# Side-chain swaps in a nanobody directed at a DUF4258 protein

The target is a DUF4258 domain-containing protein from Gammaproteobacteria. Its binding site combines part of a helix, several strands and adjoining loops. All structures and binding outcomes described here are computed, not measured.

Target sequence: MLFSSHAKLRMQQRNISIRQVSNILTSRHSQFTESPHLTPSGDWKCNLQGIAAGDCIEVVLVLKRYEYDPSIFVVTVMIK

Starting nanobody: EVQLVESGGGLVQAGGSLRLSCVASGIYSFNAIIAWYRQPPGNERDWVATIVHMFSGDADSVKGRFTVSRDNAKNTLYLQMNSLEPEDTATYYCWDFTWLIWGQGTLVTVSS

Predicted complex (target, then binder):
């Protein structure tokens, strides 16, 4: 799981851990605030929101599907 | 450790159907973001479909013919392939975006 410079800054400012973001991505209780879709740039994008360690967190992510090792790229994180 | 094992590959005639399975084992919490990839003979791996929780998306090359589903109780991901074409011949792999692991692959051969 890779993070943008913007996402890293937001996480530091808001005391959000990588573990909390990972919990949002893997929890069956997380809800889409933006359903998965292809962007014009060809990225498969979605937004997931849930509660992790008492924080309500929205994660904006894209899937890097065509990298040799495909990966999740976290674009930003928002506290609600 | 986590392992992914694909199964259900084989020889099928064009126009036929096949269902692939990807079973996770070990200390594996069924993760929300898993994909199917395929590698045609002599070519690079290519994305087929992804499932995120209850949503899925597929590549244009397989659009409408393939359906991804999961059974959380069995820790299993499925790929239902319909209306198969010879161009669908490939080794099919599952990929977990959280654990960053590949399965061993299962060969699908579609004859004309």

Numbering is sequential along each chain rather than following an antibody scheme. Target residues are identified as such, and all others belong to the binder. Each candidate is built on and compared with the baseline, the best design so far.

## 1. Candidate T50R+V52F

In CDR2, Thr50 rests against target Trp44 and Leu63, and Val52 against target Phe32 and Trp44. The predicted verdict on T50R+V52F is an impaired binder. No reliable complex emerges. Arginine may be poorly accommodated against these nonpolar side chains, although the pair does not separate the two swaps.

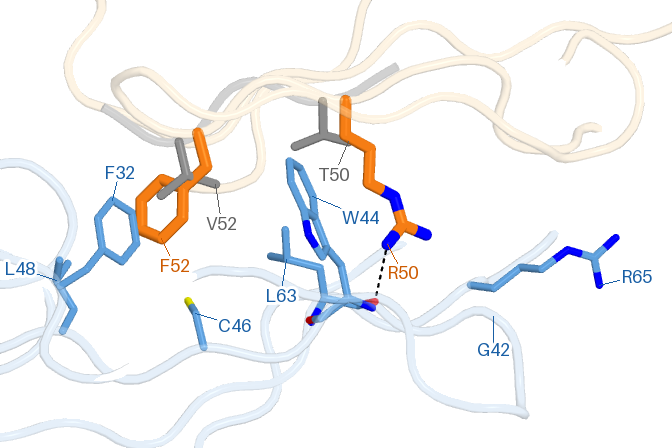
T50R+V52F near target Phe32, Trp44 and Leu63, with old side chains in gray, new ones in orange and target residues in blue. Here and below, any dashes link polar atoms that lie close in one sampled model; the discussion ignores those that don't recur across predictions.

## 2. Candidate F55L+G57K

Also in CDR2, Phe55 contacts target Phe32 and Pro36, while Gly57 grazes target Trp44. Carrying F55L+G57K, the binder is predicted to interact more weakly than the baseline. Its placement is uncertain, but a charged lysine may suit this hydrophobic patch poorly.

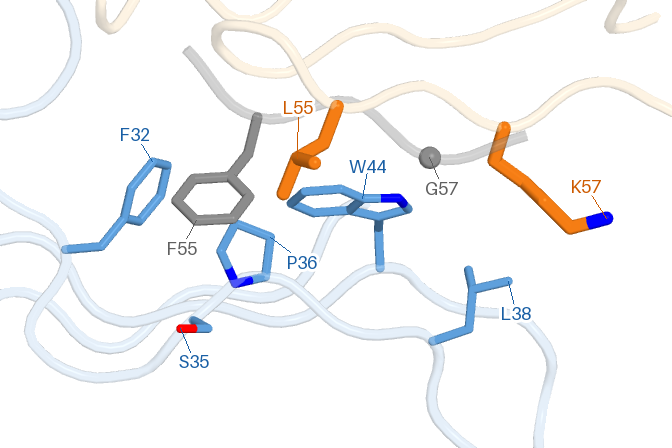
F55L+G57K near target Phe32, Pro36 and Trp44.

## 3. Candidate S56A+G57L+F97I+L100I

Ser56 and Gly57 skim target Trp44. In CDR3, Phe97 lies against target Leu63, Pro70, Ser71 and Ile72, and Leu100 brushes target Met1 and Pro70. With these swaps, predicted binding deteriorates. The model finds no dependable arrangement, and losing the broad ring at 97 is one possible cause.

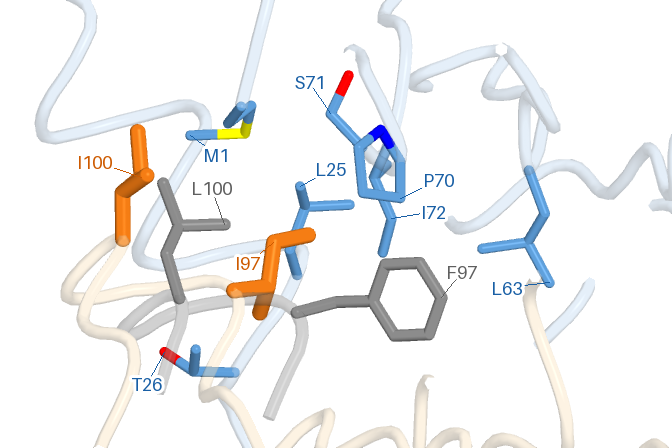
F97I+L100I near target Met1, Leu63, Pro70 and Ile72.

## 4. Candidate V52F+T98L

Val52 contacts target Phe32 and Trp44, and Thr98 in CDR3 lightly touches target Thr26. V52F+T98L improves predicted affinity and becomes the baseline.

Phe52 reaches target Phe32, Cys46, Leu48 and Leu61, while Leu98 only grazes target Thr26 and Ile72. Ala32 and Thr50 lose their contacts. The ring probably fills a hydrophobic surface that valine cannot span, though its contribution is not isolated. Its presence here also points toward T50R as the liability in candidate 1.

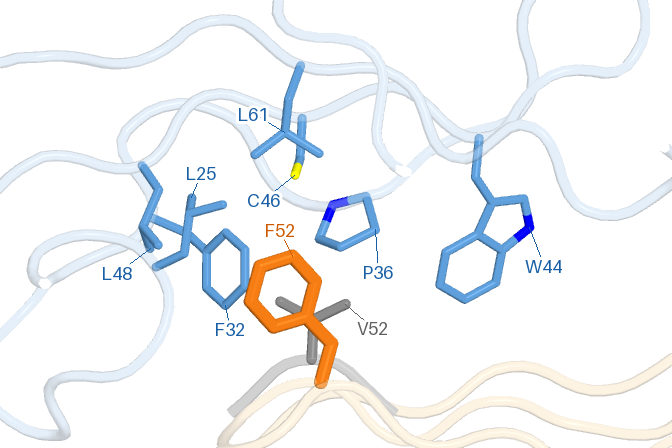
V52F near target Phe32, Cys46, Leu48 and Leu61.

## 5. Candidate F55A+G57F+F97Y+L100R

Phe55 contacts target Phe32, Ser35 and Pro36, and Phe97 meets target Pro70, Ser71 and Ile72. Gly57 sits at the edge of target Trp44, and Leu100 brushes target Met1 and Pro70. The computed verdict is an improved binder, and all four swaps are carried forward.

Ala55 still touches target Phe32 and Pro36, while Phe57 covers target Pro36, Trp44 and Leu63. Tyr97 adds target Leu63 to the old ring's contacts, and Arg100 hydrogen-bonds to the backbone of target Pro70. In the framework, Trp47 gains contact with target Trp44, and Trp102 hydrogen-bonds to target Asp69. Broader nonpolar coverage and new polar links may both contribute.

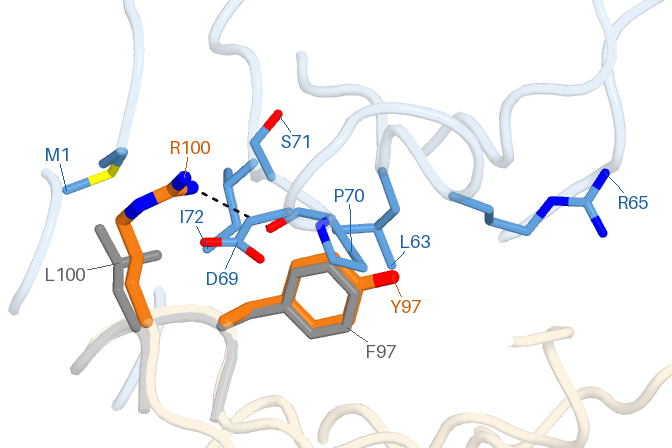
F97Y+L100R near target Leu63, Asp69, Pro70 and Ile72.

## 6. Candidate S29T+L98P

Ser29 in CDR1 has no persistent target contact, whereas Leu98 now leans on target Ile72. With S29T+L98P, the predicted interaction is much weaker than that of the baseline. No credible binding mode is found. Proline restricts the backbone and lacks an amide hydrogen, so it may distort CDR3 beside Tyr97.

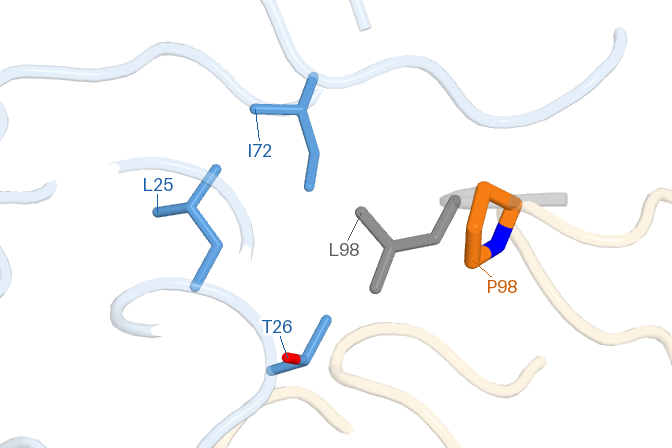
L98P near target Leu25, Thr26 and Ile72.

## 7. Candidate M54N+S56L

Neither Met54 nor Ser56 in CDR2 makes a sustained contact with the target. Predicted binding improves with M54N+S56L, which joins the baseline.

Asn54 only grazes target Phe32, and Leu56 makes no lasting contact. Elsewhere, Tyr97 gains a hydrogen bond to the backbone of target Lys64, and Arg100 to that of target Asp69. Phe57 trades target Leu63 for Cys46, and Ala55 leaves target Pro36. The swapped residues' own contacts do not explain the gain, which may reflect a change in loop shape.

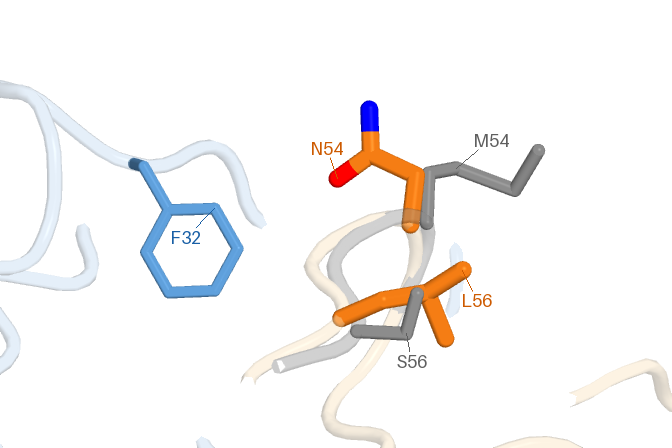
M54N+S56L near target Phe32.

## 8. Candidate F52I+F57W+Y97M+R100L

Phe52 covers the patch around target Phe32 and Leu48, and Phe57 meets target Pro36, Trp44 and Cys46. Tyr97 and Arg100 hydrogen-bond to the backbone of target Lys64, Asp69 and Pro70. The combination sharply weakens predicted affinity, and no trustworthy complex is obtained. Methionine and leucine cannot replace those side-chain hydrogen bonds, but the reshaped CDR2 could also be responsible.

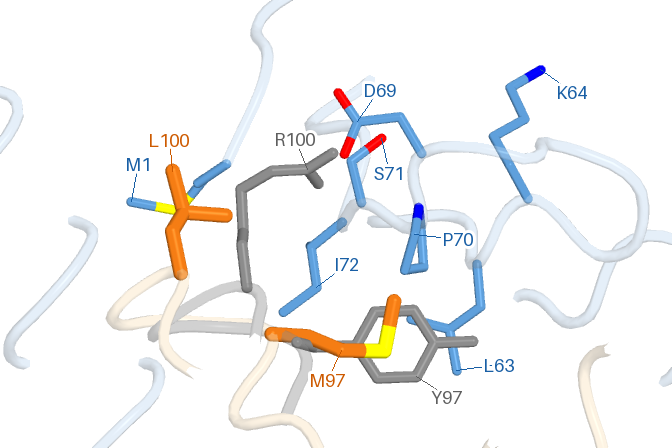
Y97M+R100L near target Lys64, Asp69 and Pro70.

## 9. Candidate N31D+I33K+F52L+Y97E

In CDR1, Asn31 contacts target Thr26 and Arg28, hydrogen-bonding to the former's backbone, and Ile33 meets target Leu63. Phe52 lies against target Phe32, Cys46, Leu48 and Leu61, and Tyr97 spans target Leu63 and Ile72. The predicted verdict is a severely impaired binder. Its position is unresolved, but charges at 33 and 97 would probably be costly to bury against nonpolar residues.

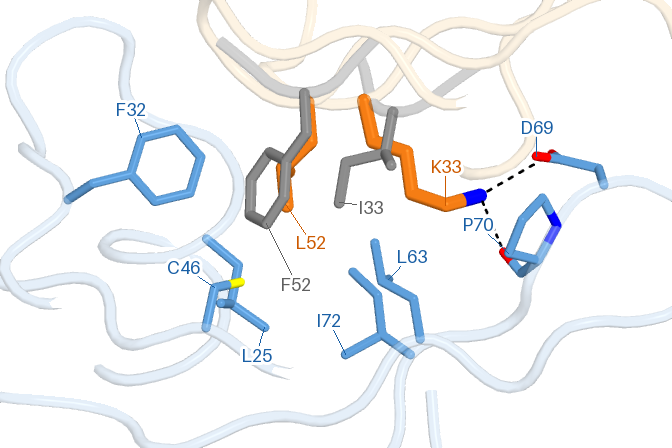
I33K+F52L near target Phe32, Cys46, Leu63 and Ile72.

## 10. Candidate F30W+Y97N

Phe30 in CDR1 rests on target Arg28. Tyr97 contacts target Leu63, Pro70, Ser71 and Ile72 and bonds to the target Lys64 backbone. Carrying F30W+Y97N, the binder is expected to interact far more weakly than the baseline.

Trp30 keeps target Arg28 and adds Thr26, but Asn97 retains only target Ser71. Framework Tyr37 also loses its hydrogen bond to the target Arg65 backbone. Asparagine appears too short and polar to stand in for the ring.

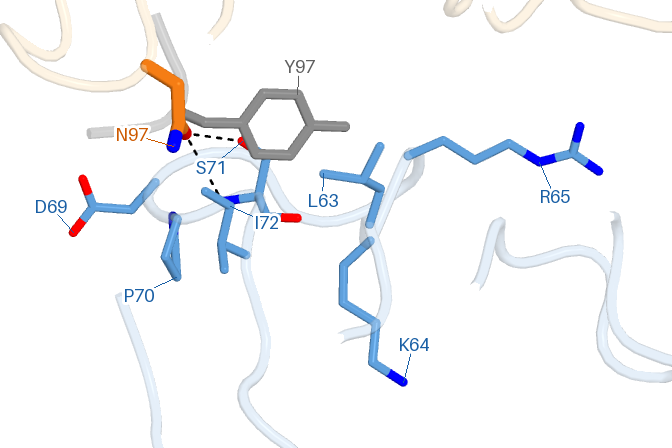
Y97N near target Leu63, Lys64, Ser71 and Ile72.

## 11. Candidate Y97A+R100G

Tyr97 bridges target Leu63 and Ile72 and bonds to the target Lys64 backbone, while Arg100 bonds to the backbone of target Asp69 and Pro70. With Y97A+R100G, predicted binding deteriorates markedly.

Ala97 reaches only target Ile72, and Gly100 has no stable contact. New contacts elsewhere, including Phe52 with target Leu63, apparently cannot offset the lost surface and hydrogen bonds.

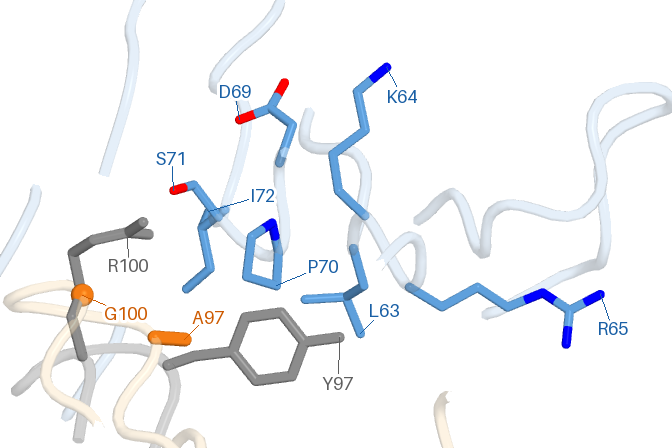
Y97A+R100G near target Lys64, Asp69, Pro70 and Ile72.

## 12. Candidate H53K+Y97F

His53 in CDR2 contacts target Phe32 and Leu48 and hydrogen-bonds to the target Leu25 backbone. Tyr97 combines its ring contacts with the bond to target Lys64. H53K+Y97F weakens predicted affinity.

Lys53 keeps both nonpolar contacts but bonds instead to the backbone of target Ser27 and Ser30. Phe97 preserves the ring contacts without the hydrogen bond, and Arg100 loses its bond to target Asp69. The tyrosine hydroxyl may therefore matter, although a cost from lysine cannot be excluded.

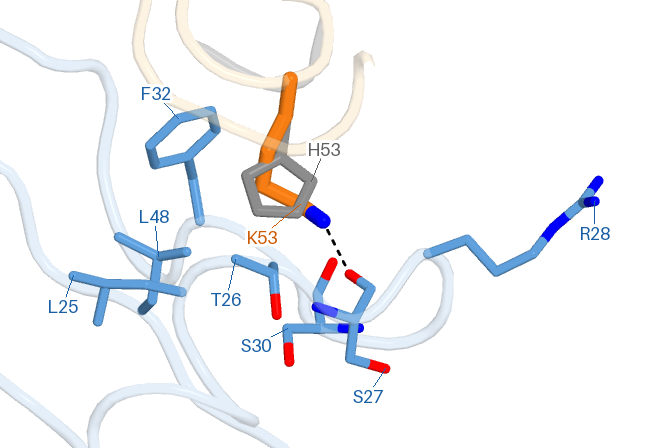
H53K near target Leu25, Ser27, Ser30 and Phe32.

## 13. Candidate F30G+I33V+Y97F+R100Y

Phe30 contacts target Arg28, and Ile33 contacts target Leu63. Tyr97 and Arg100 supply backbone bonds to target Lys64, Asp69 and Pro70. The computed verdict is a greatly impaired binder.

Gly30 only skims target Thr26, Val33 shifts to target Ile72, and Phe97 loses target Leu63 and Lys64. Tyr100 lies against target Met1, Asp69 and Ser71 without arginine's hydrogen bonds, and Trp102 loses its bond to target Asp69. The loss is probably spread over several positions.

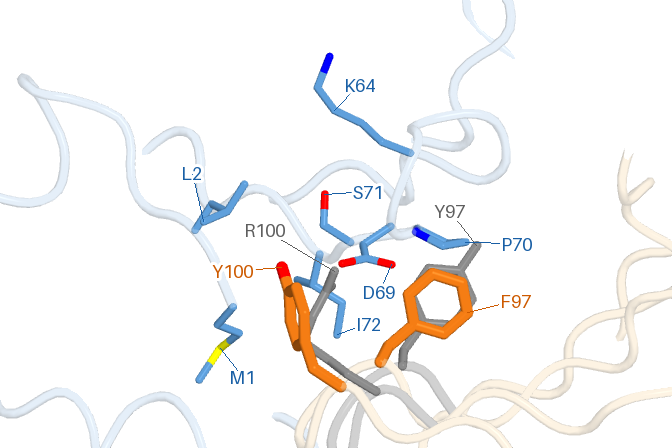
Y97F+R100Y near target Met1, Lys64, Asp69 and Ser71.

## 14. Candidate S29M+F52L+L98I+R100Y

Ser29 brushes target Thr26, Phe52 covers target Phe32, Cys46, Leu48 and Leu61, Leu98 meets target Ile72, and Arg100 bonds to target Asp69 and Pro70. With these swaps, the modelled interaction is much weaker than that of the baseline.

Met29 makes no steady contact, Leu52 keeps only target Phe32 and Leu48, and Ile98 moves to target Thr26. Tyr100 bonds to the target Met1 backbone, while Tyr97 loses target Leu63 and Lys64. An underfilled patch at 52 and a shifted CDR3 may both contribute.

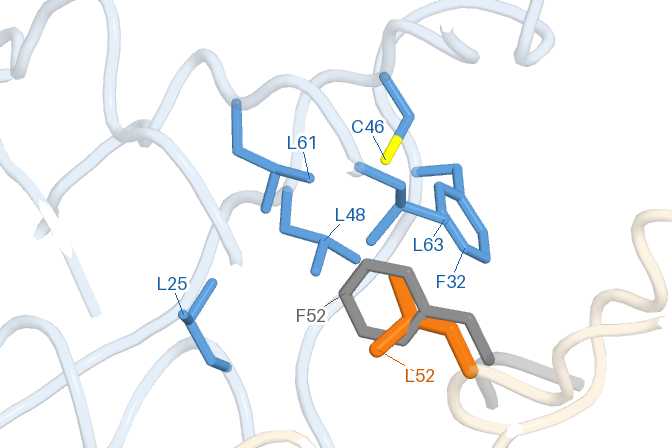
F52L near target Phe32, Cys46, Leu48 and Leu61.

## 15. Candidate F52W+L98Y

Phe52 sits against target Phe32, Cys46, Leu48 and Leu61, and Leu98 against target Ile72. With F52W+L98Y, predicted binding deteriorates substantially.

Trp52 exchanges target Leu48 for Leu63, and Phe57 loses target Cys46. Tyr98 contacts target Ser22 and Thr26 instead of Ile72. Either larger side chain could disturb the fit, and the contacts do not show which matters more.

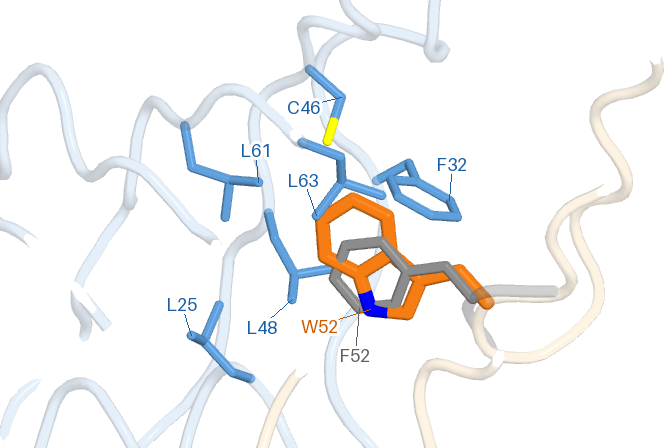
F52W near target Phe32, Leu48, Leu61 and Leu63.

## 16. Candidate F30I+N31Q+F57W+R100D

Phe30 contacts target Arg28, Asn31 bonds to the target Thr26 backbone, Phe57 meets target Pro36, Trp44 and Cys46, and Arg100 bonds to target Asp69 and Pro70. The combination greatly weakens predicted affinity, leaving no reliable placement. Aspartate cannot donate arginine's hydrogen bonds and may repel target Asp69, while tryptophan may crowd position 57.

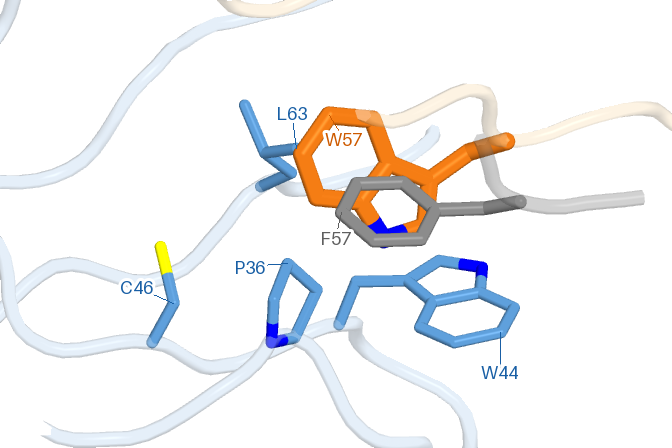
F57W near target Pro36, Trp44 and Cys46.

## Final design and target preferences

The best design is candidate 7, carrying V52F+M54N+F55A+S56L+G57F+F97Y+T98L+L100R. It is predicted to bind far better than the starting nanobody, with moderate confidence in the modelled interface.

Final sequence: EVQLVESGGGLVQAGGSLRLSCVASGIYSFNAIIAWYRQPPGNERDWVATIFHNALFDADSVKGRFTVSRDNAKNTLYLQMNSLEPEDTATYYCWDYLWRIWGQGTLVTVSS

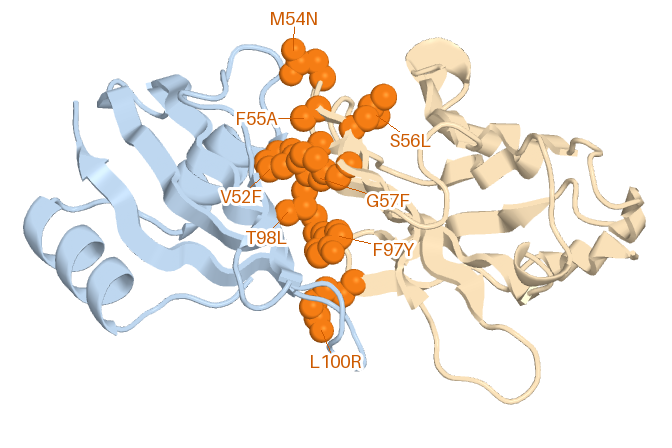
The final complex, with the target in pale blue, the binder in pale orange and side chains that differ from the start as orange spheres.

The predictions favor aromatic coverage of the target's hydrophobic surface, supported by hydrogen bonds to its backbone. In CDR2, phenylalanine suits position 52, against target Phe32, Cys46, Leu48 and Leu61, and position 57, against target Pro36 and Trp44, with a small alanine at 55. In CDR3, tyrosine at 97 spans target Leu63 and Ile72 while bonding to target Lys64, leucine at 98 meets target Ile72, and arginine at 100 bonds to target Asp69 and Pro70.

Asn31, Ile33 and His53 remain from the start, as do Tyr37, Trp47, Trp95 and Trp102 along the target stretch from Arg65 to Pro70. Asn54 and Leu56 appear to help indirectly.

Because swaps come in groups, individual preferences are inferences. The predictions disfavor charges facing nonpolar patches at 33, 50, 57 and 97, leucine, isoleucine or tryptophan in place of Phe52, and tryptophan at 57. They also argue against proline at 98, removing the ring or hydroxyl of Tyr97, and giving up the hydrogen-bond donors of Arg100.